# Tuning a minibinder against a Rhizobiaceae helix-turn-helix protein

The target is a helix-turn-helix domain-containing protein from the bacterial family Rhizobiaceae. Its binding site is a mostly helical surface, with nonpolar side chains among charged ones.

Target: MKICGRKAKSEMLADHTSNPNTLAGGFAPATSSLPIRPGAERRSGLTPWQCRRVCAYVSANIANPIRVSDLATEAGISVGHFARGFMITFGTSPSSFIRAERIAKAKDIMSSSSRPLSFVAKQCGLADHAHFCRLFRRFEGVSPSAWRQRELREVGTARLNF

Starting minibinder, 84 residues: MIEIEVKDVKSEEDLRELAEEIKRQLEEILGSKVTFSFYYLSKDEYGNPKMTFIFRHKGDIILVALVRRDGRYVLSSVMILDLN

Structure prediction before any mutation:
Amino acid sequence: MKICGRKAKSEMLADHTSNPNTLAGGFAPATSSLPIRPGAERRSGLTPWQCRRVCAYVSANIANPIRVSDLATEAGISVGHFARGFMITFGTSPSSFIRAERIAKAKDIMSSSSRPLSFVAKQCGLADHAHFCRLFRRFEGVSPSAWRQRELREVGTARLNF
Amino acid sequence: MIEIEVKDVKSEEDLRELAEEIKRQLEEILGSKVTFSFYYLSKDEYGNPKMTFIFRHKGDIILVALVRRDGRYVLSSVMILDLN
């Protein structure tokens, strides 16, 4: 499996600078020691339960538009609290995470079928084939077709992943 | 509780090696293949540098967070999100 190390992180940050939700989620969390109200978020990230609901929602709706407000509803908190808590827990914005999950889904489809890339893009909720290819290359470092061709050779016997 | 050993990580140059090492340890603990997806560099709620690694295992998502303390990155959390 490919390592999407620091280079992928840098490219995702470039995408983030053009996304209003990323900027909102990216500004520094409050460092003040404000009083914690009963039921209020405790200056920490999302709970494991909230993370599970959010990730399950993303997975179930990957082919369709996903709004940050829908994720906040799944977590049972306001959009502002959600964006801050998500950034603390995941280290990135919800929109960047959704794009990464779409690439993961694309790899699953490409590994398990011979469907054309336009079909893959549609199944992953990506606007069009060209956008899919650009995003995929940003995450994986190679084109989707090159990635798929290599993976199909490796699906044969004895491909050895260490 | 999943425990991951974190060796001395002093720079971002070591990130790919660190991701592979965490993946290897997760595979030993879970007994089957783990796929590394992405990592993100950020800060925790106190402003400390933070690295978040995301792995996948049988449809589950695994988040491994490291936070910088006293000049070194240390394990902050491991979270397995069962999505099935």

The binder began with its strands laid across the site, meeting target residues that included Cys55, Phe90, Phe97 and Glu101. A script chose the mutations, and each variant was compared with its parent, the best design up to that point. All structures and binding outcomes here are computational estimates, untested by experiment.

## L41Y

Binder Leu41, on strand 2, only grazed target Gly91. With tyrosine there, the variant was predicted to bind far worse. It had no reliable pose, so the contacts cannot show why.

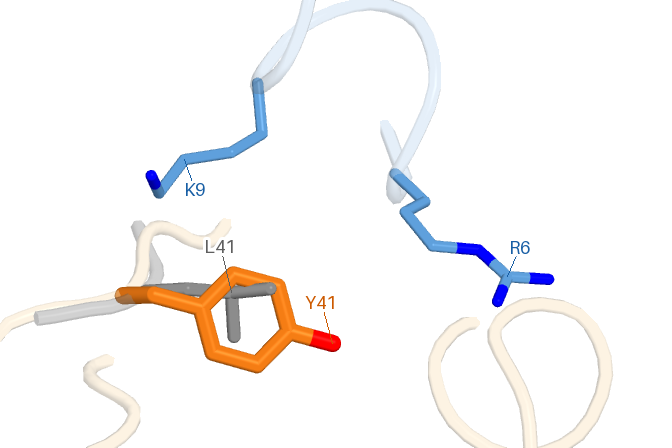
L41Y on the parent's pose, with the old side chain gray, the new one orange, and target Arg6 and Lys9 blue. The close-ups each come from a single predicted structure, whose polar contacts are dashed; some don't hold up in repeat predictions, and the text doesn't count them.

## S42R

Next along the strand, Ser42 rested against target Gly91. The calculation strongly disfavored arginine and could not place the binder with confidence. A long, charged side chain may not fit so close to the target's loop.

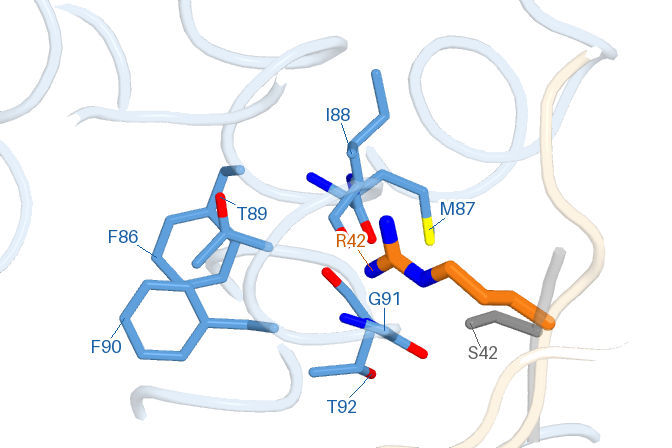
S42R on the parent's pose, with target Phe86 through Thr92.

## E20F

Glu20, in binder helix 1, had no lasting contact with the target. Phenylalanine was expected to help, and this variant became the parent. The pose shifted and the ring brushed target Phe162. Aromatic pairing may have contributed, though so light a touch is a thin explanation.

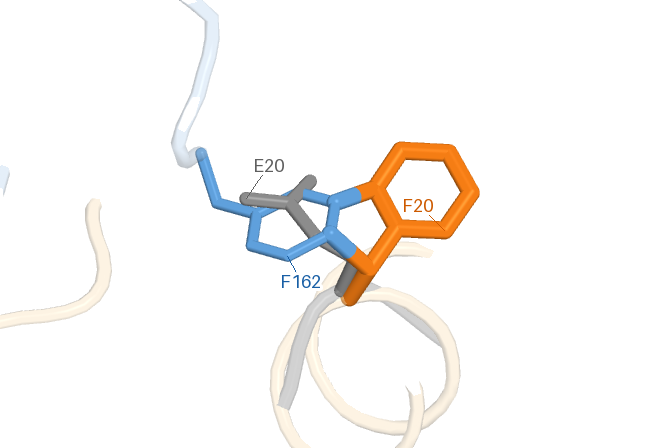
E20F beside target Phe162, with the parent overlaid on the new pose.

## E12Q + A19F + F38L

In helix 1, Glu12 and Ala19 skimmed target Ile3 and Phe162 respectively, while Phe38 on strand 2 leaned on target Phe139. The triple mutant was expected to be a much weaker binder. No dependable pose emerged. Losing the ring at position 38 is a plausible cause, but it was not tested alone.

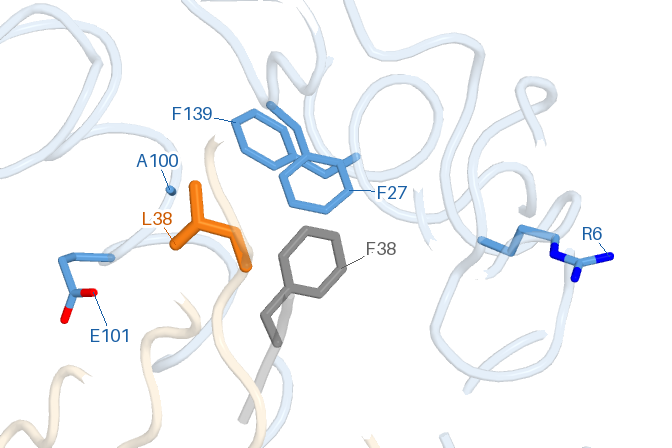
F38L with target Ala100, Glu101 and Phe139.

## R16Y + S37R

Arg16 in helix 1 lay against target Ile3 and Phe162, and Ser37 on strand 2 just reached target Ala104. Together, the mutations were predicted to destabilize the complex severely. The binder's placement became uncertain, leaving no contacts to implicate either one.

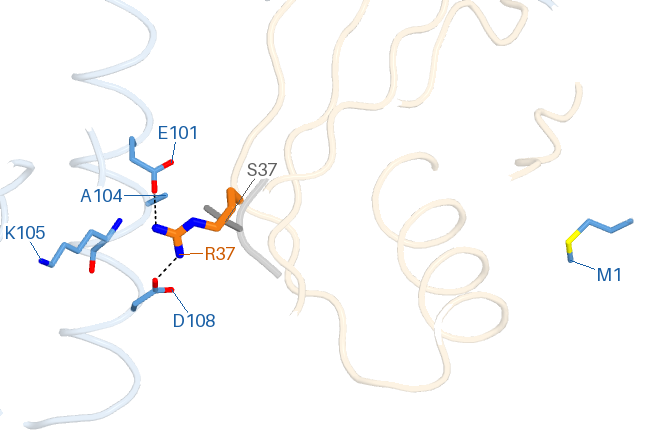
S37R with target Glu101, Ala104, Lys105 and Asp108.

## L83A

Leu83, in the binder's terminal loop, nestled against target Arg52, Cys55 and Ala56. Trimming it to alanine was expected to hurt badly. The pose moved, and only a faint contact with target Ala56 remained. A methyl group is probably too short to cover this patch of helix.

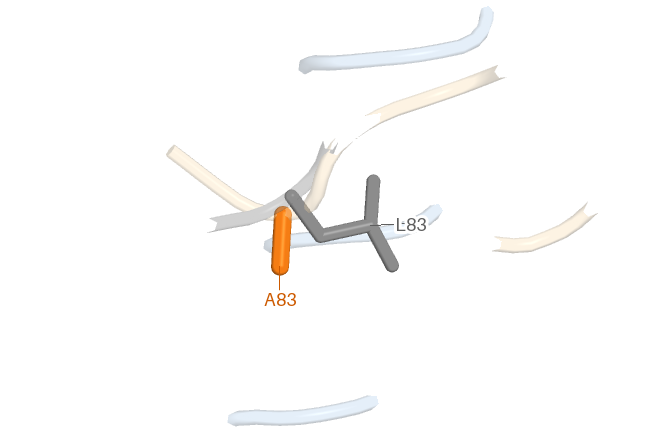
L83A, with the parent overlaid on the new pose.

## I61F + L63V

On strand 4, Ile61 touched target Cys55 and Leu63 touched target Phe90. The calculation favored this pair, and both mutations were carried forward.

Binder Phe61 kept target Cys55 and also reached Phe97 and Glu101, while binder Val63 stayed on target Phe90. As the pose adjusted, binder Ser37 gained a hydrogen bond to target Glu101, binder Tyr40 and Ile54 met target Phe97 and Phe90 respectively, and binder Leu81 left target Arg52. The ring may bridge the target's helices while the smaller valine makes room, but neither can be credited separately.

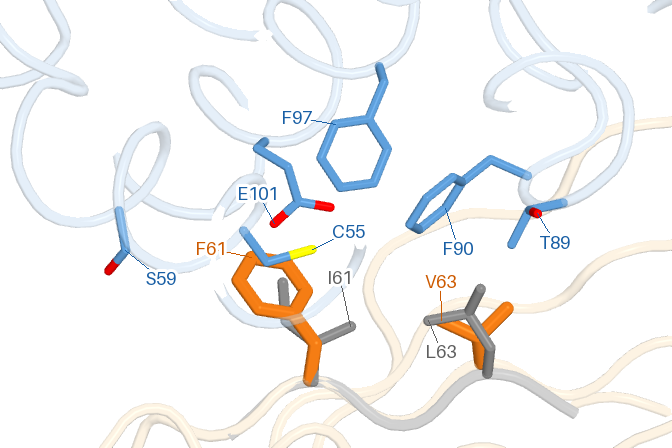
I61F + L63V with target Cys55, Phe90, Phe97 and Glu101.

## S37V + K50I

Binder Ser37 now hydrogen-bonded to target Glu101, and Lys50 on strand 3 to the backbone of target Ile88. This variant was predicted to bind much worse, and its pose was unresolved. Neither new side chain can donate a hydrogen bond, which may explain the loss.

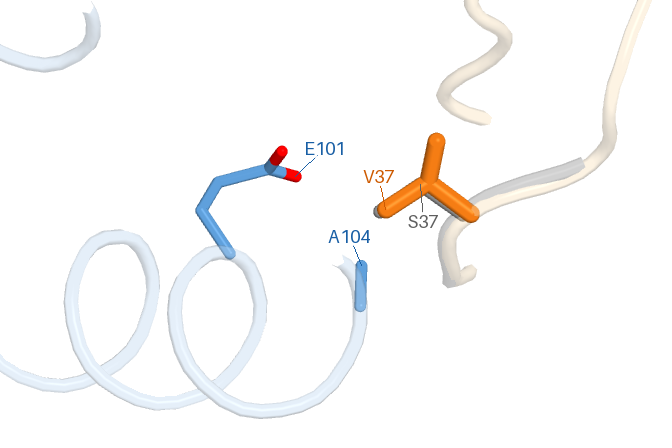
S37V on the parent's pose, with target Glu101 and Ala104.

## E12R + Y39F + K50R

Binder Glu12 grazed target Arg6, Tyr39 on strand 2 sat against target Gly5, and binder Lys50 bonded to the target's Ile88 backbone. The combination was heavily disfavored by the calculation.

In the altered pose, binder Arg50 bonded to the backbones of target Ile88 and Thr89, binder Arg12 brushed target Asn21, and binder Phe39 had no steady partner. Target Phe97 gained binder Phe38 but lost Ile54, and target Cys55 lost binder Leu81. Disturbed packing may have outweighed the added hydrogen bonding.

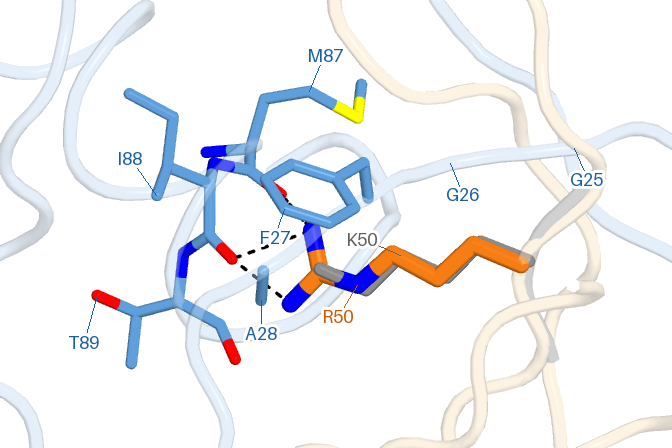
K50R with target Ile88 and Thr89, the parent overlaid on the new pose.

## L83D

Binder Leu83 still covered target Arg52, Cys55 and Ala56. Aspartate was predicted to destabilize the complex greatly. It barely reached target Ala56, although binder Leu81 regained target Arg52 as the pose moved. Taken with alanine, this suggests the patch needs nonpolar bulk, despite the nearby positive charge.

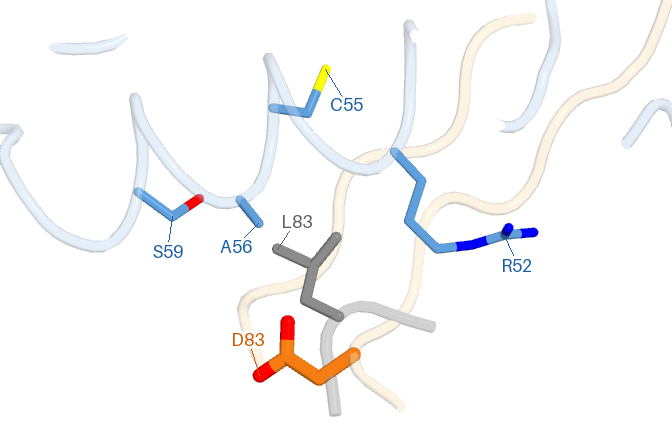
L83D with target Arg52, Cys55, Ala56 and Ser59.

## F61M + V63F

Binder Phe61 spanned target Cys55, Phe97 and Glu101, and binder Val63 met target Phe90. Moving the ring along the strand was expected to give a far weaker binder. No trustworthy pose resulted. Crowding at position 63, loss of the ring at 61, or both could be responsible.

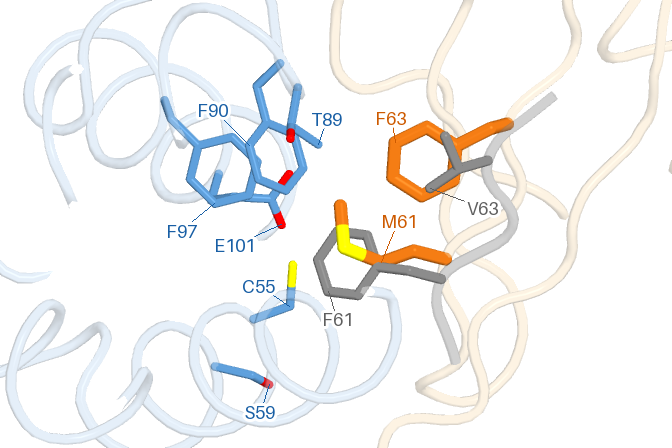
F61M + V63F with target Cys55, Phe90 and Phe97.

## R16W

In this parent, binder Arg16 had no consistent target contact. Tryptophan was predicted to leave binding about the same and was not kept. The pose shifted, but the ring found no partner either.

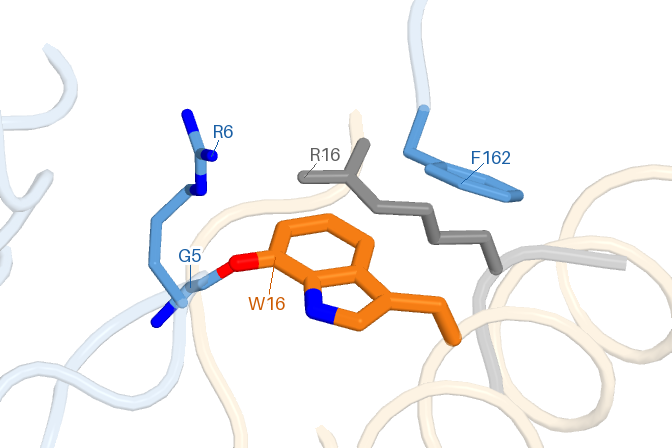
R16W with target Gly5, Arg6 and Phe162.

## S37D + F38Y + E45A

Binder Ser37 bonded to target Glu101, binder Phe38 contacted target Cys4, Gly5, Ala100 and Phe139, and Glu45 in a binder loop skimmed target Ile88. These mutations were expected to hurt considerably, and no clear pose was found. Aspartate might repel target Glu101, or tyrosine's hydroxyl might be costly to bury.

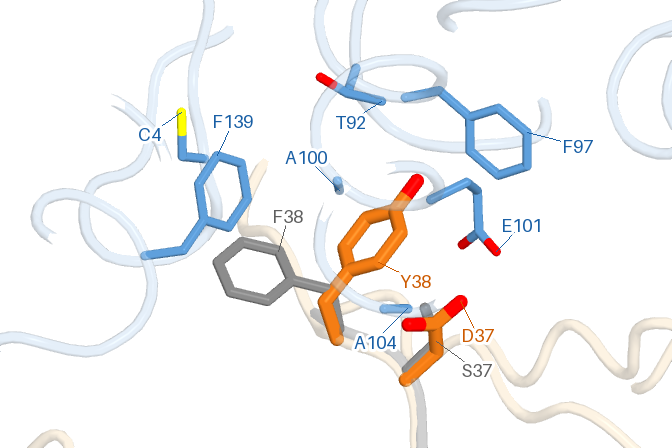
S37D + F38Y on the parent's pose, with target Ala100, Glu101 and Phe139.

## S11T + S37R + Y40F

Ser11, in a binder loop, made no steady contact. On strand 2, Ser37 bonded to target Glu101, and Tyr40 lay on target Thr92 and Phe97. The variant was predicted to bind better and became the parent.

Binder Arg37 formed salt bridges with target Glu101 and Asp108 and rested on Ala104. Binder Phe40 added target Ala100, while the new Thr11 stayed out of contact. With the shift in pose, binder Phe38 left target Phe139 for Phe97, Glu101 and Ala104.

Arginine's reach and charge plausibly suit this helix's acidic residues. Yet S37R had fared poorly alongside R16Y in an earlier parent, so any benefit may depend on context, and no variant isolated it.

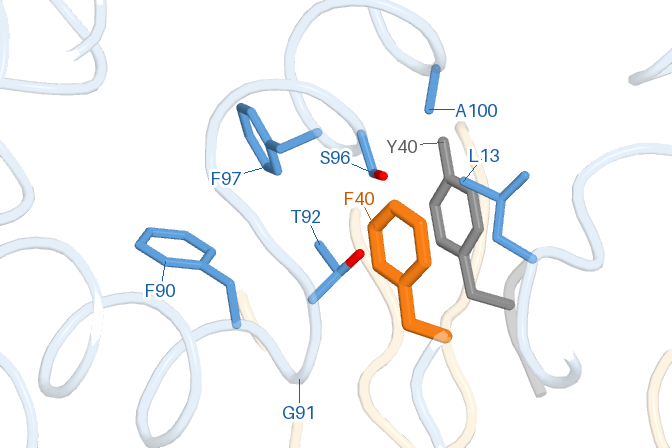
Y40F with target Thr92, Phe97 and Ala100.

## Y39F + Y46E

Neither binder Tyr39 nor Tyr46, in a nearby loop, held a target contact. The calculation was essentially indifferent to replacing them, so the parent stayed. Both new side chains also lacked partners, though a pose shift brought binder Glu45 against target Ile88.

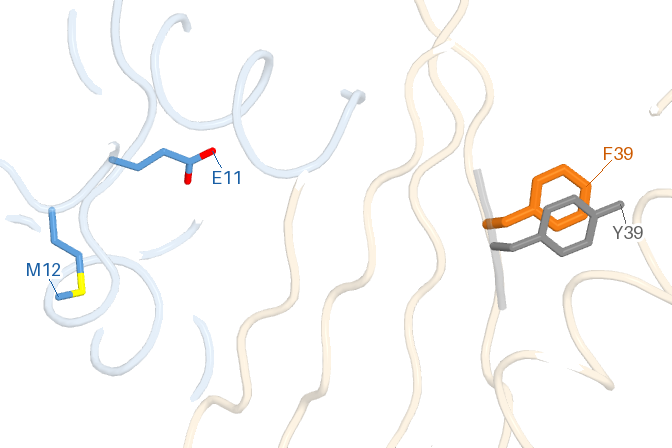
Y39F with target Glu11 and Met12.

## E13N + K23A

In helix 1, Glu13 had no regular partner, while Lys23 leaned on target Phe162. Predicted binding hardly changed, and the parent was retained. Neither replacement engaged the target in the shifted pose, suggesting that the lysine's contact was dispensable.

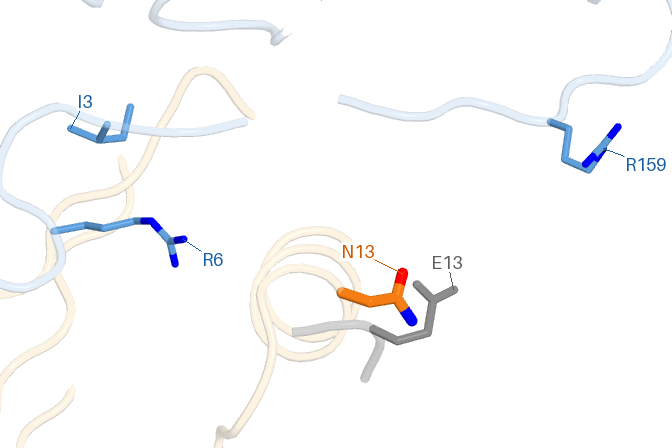
E13N with target Ile3, Arg6 and Arg159.

## Y39F + Y46E + I54F

The same tyrosine swaps, outside the interface, were joined by a mutation at Ile54 on strand 3, which touched target Phe97. The variant was expected to bind about as well as its parent and was not adopted.

Binder Phe54 reached target Phe90 and Phe97. The pose moved, bringing binder Phe40 onto target Ser96 and binder Glu45 onto target Ile88, but parting binder Leu81 from target Cys55. Gains and losses may have cancelled.

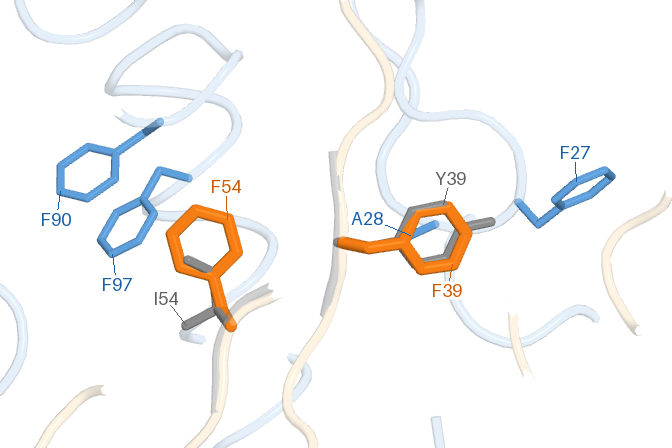
Y39F + I54F with target Phe90 and Phe97, the parent overlaid on the new pose.

## E12K + F36L + R37G

Binder Glu12 and Phe36, on strand 2, lacked steady contacts, whereas Arg37 engaged target Glu101, Ala104 and Asp108. This set was predicted to bind far worse.

In a changed pose, binder Gly37 only skimmed target Ala104 and Lys107, and binder Lys12 and Leu36 grazed target Leu13 and Leu160 respectively. Binder Arg56 lost its hydrogen bond to target Ser59. The missing salt bridges are a likely cause, though the accompanying mutations may share the blame.

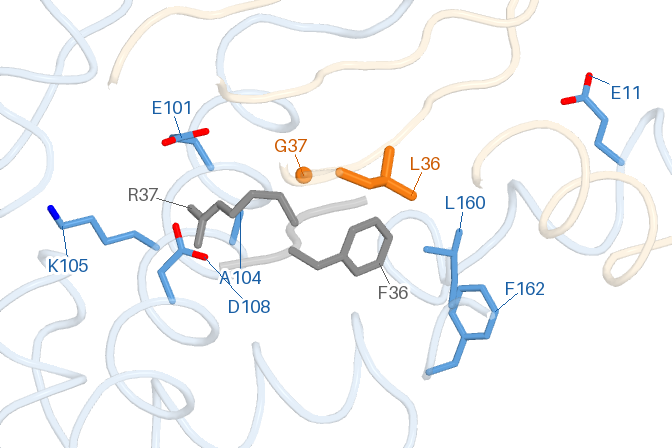
F36L + R37G with target Glu101, Ala104, Asp108 and Leu160.

## What this target wants from a binder

The best design carried S11T + E20F + S37R + Y40F + I61F + L63V and was predicted to bind far better than the start, with a confidently modelled interface.

Final sequence: MIEIEVKDVKTEEDLRELAFEIKRQLEEILGSKVTFRFYFLSKDEYGNPKMTFIFRHKGDFIVVALVRRDGRYVLSSVMILDLN

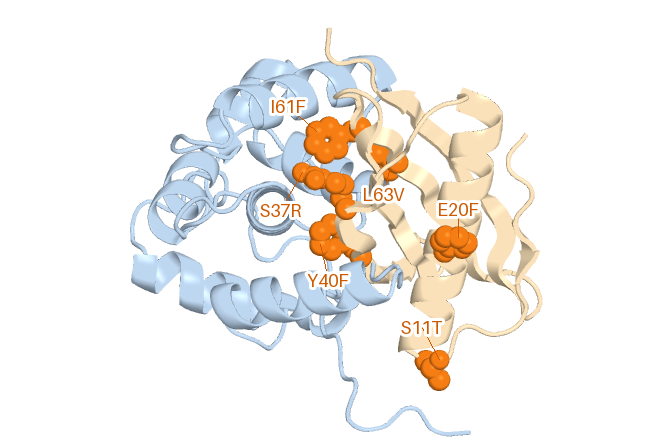
The final complex, with the target pale blue, the binder pale orange and the mutated side chains as orange spheres.

The predictions favor a nonpolar sheet face over target Cys55, Phe90, Phe97 and Ala100. On the binder, that meant phenylalanine at 38, 40 and 61, a compact valine at 63, and either isoleucine or phenylalanine at 54. Around this core, they favor binder Arg37 facing target Glu101 and Asp108, with binder Lys50 donating a hydrogen bond to the target's Ile88 backbone. Most of these preferences were inferred from combined mutations. Binder Arg56, Met79 and Leu81 also held the modelled interface but were never varied.

Single mutations give the clearest guidance: the calculation favors leucine at binder position 83 and phenylalanine at 20, and disfavors a small or acidic residue at 83, tyrosine at 41 and arginine at 42. More tentatively, it argues against replacing binder Phe38, moving the ring from 61 to 63, or putting valine, aspartate or glycine at 37.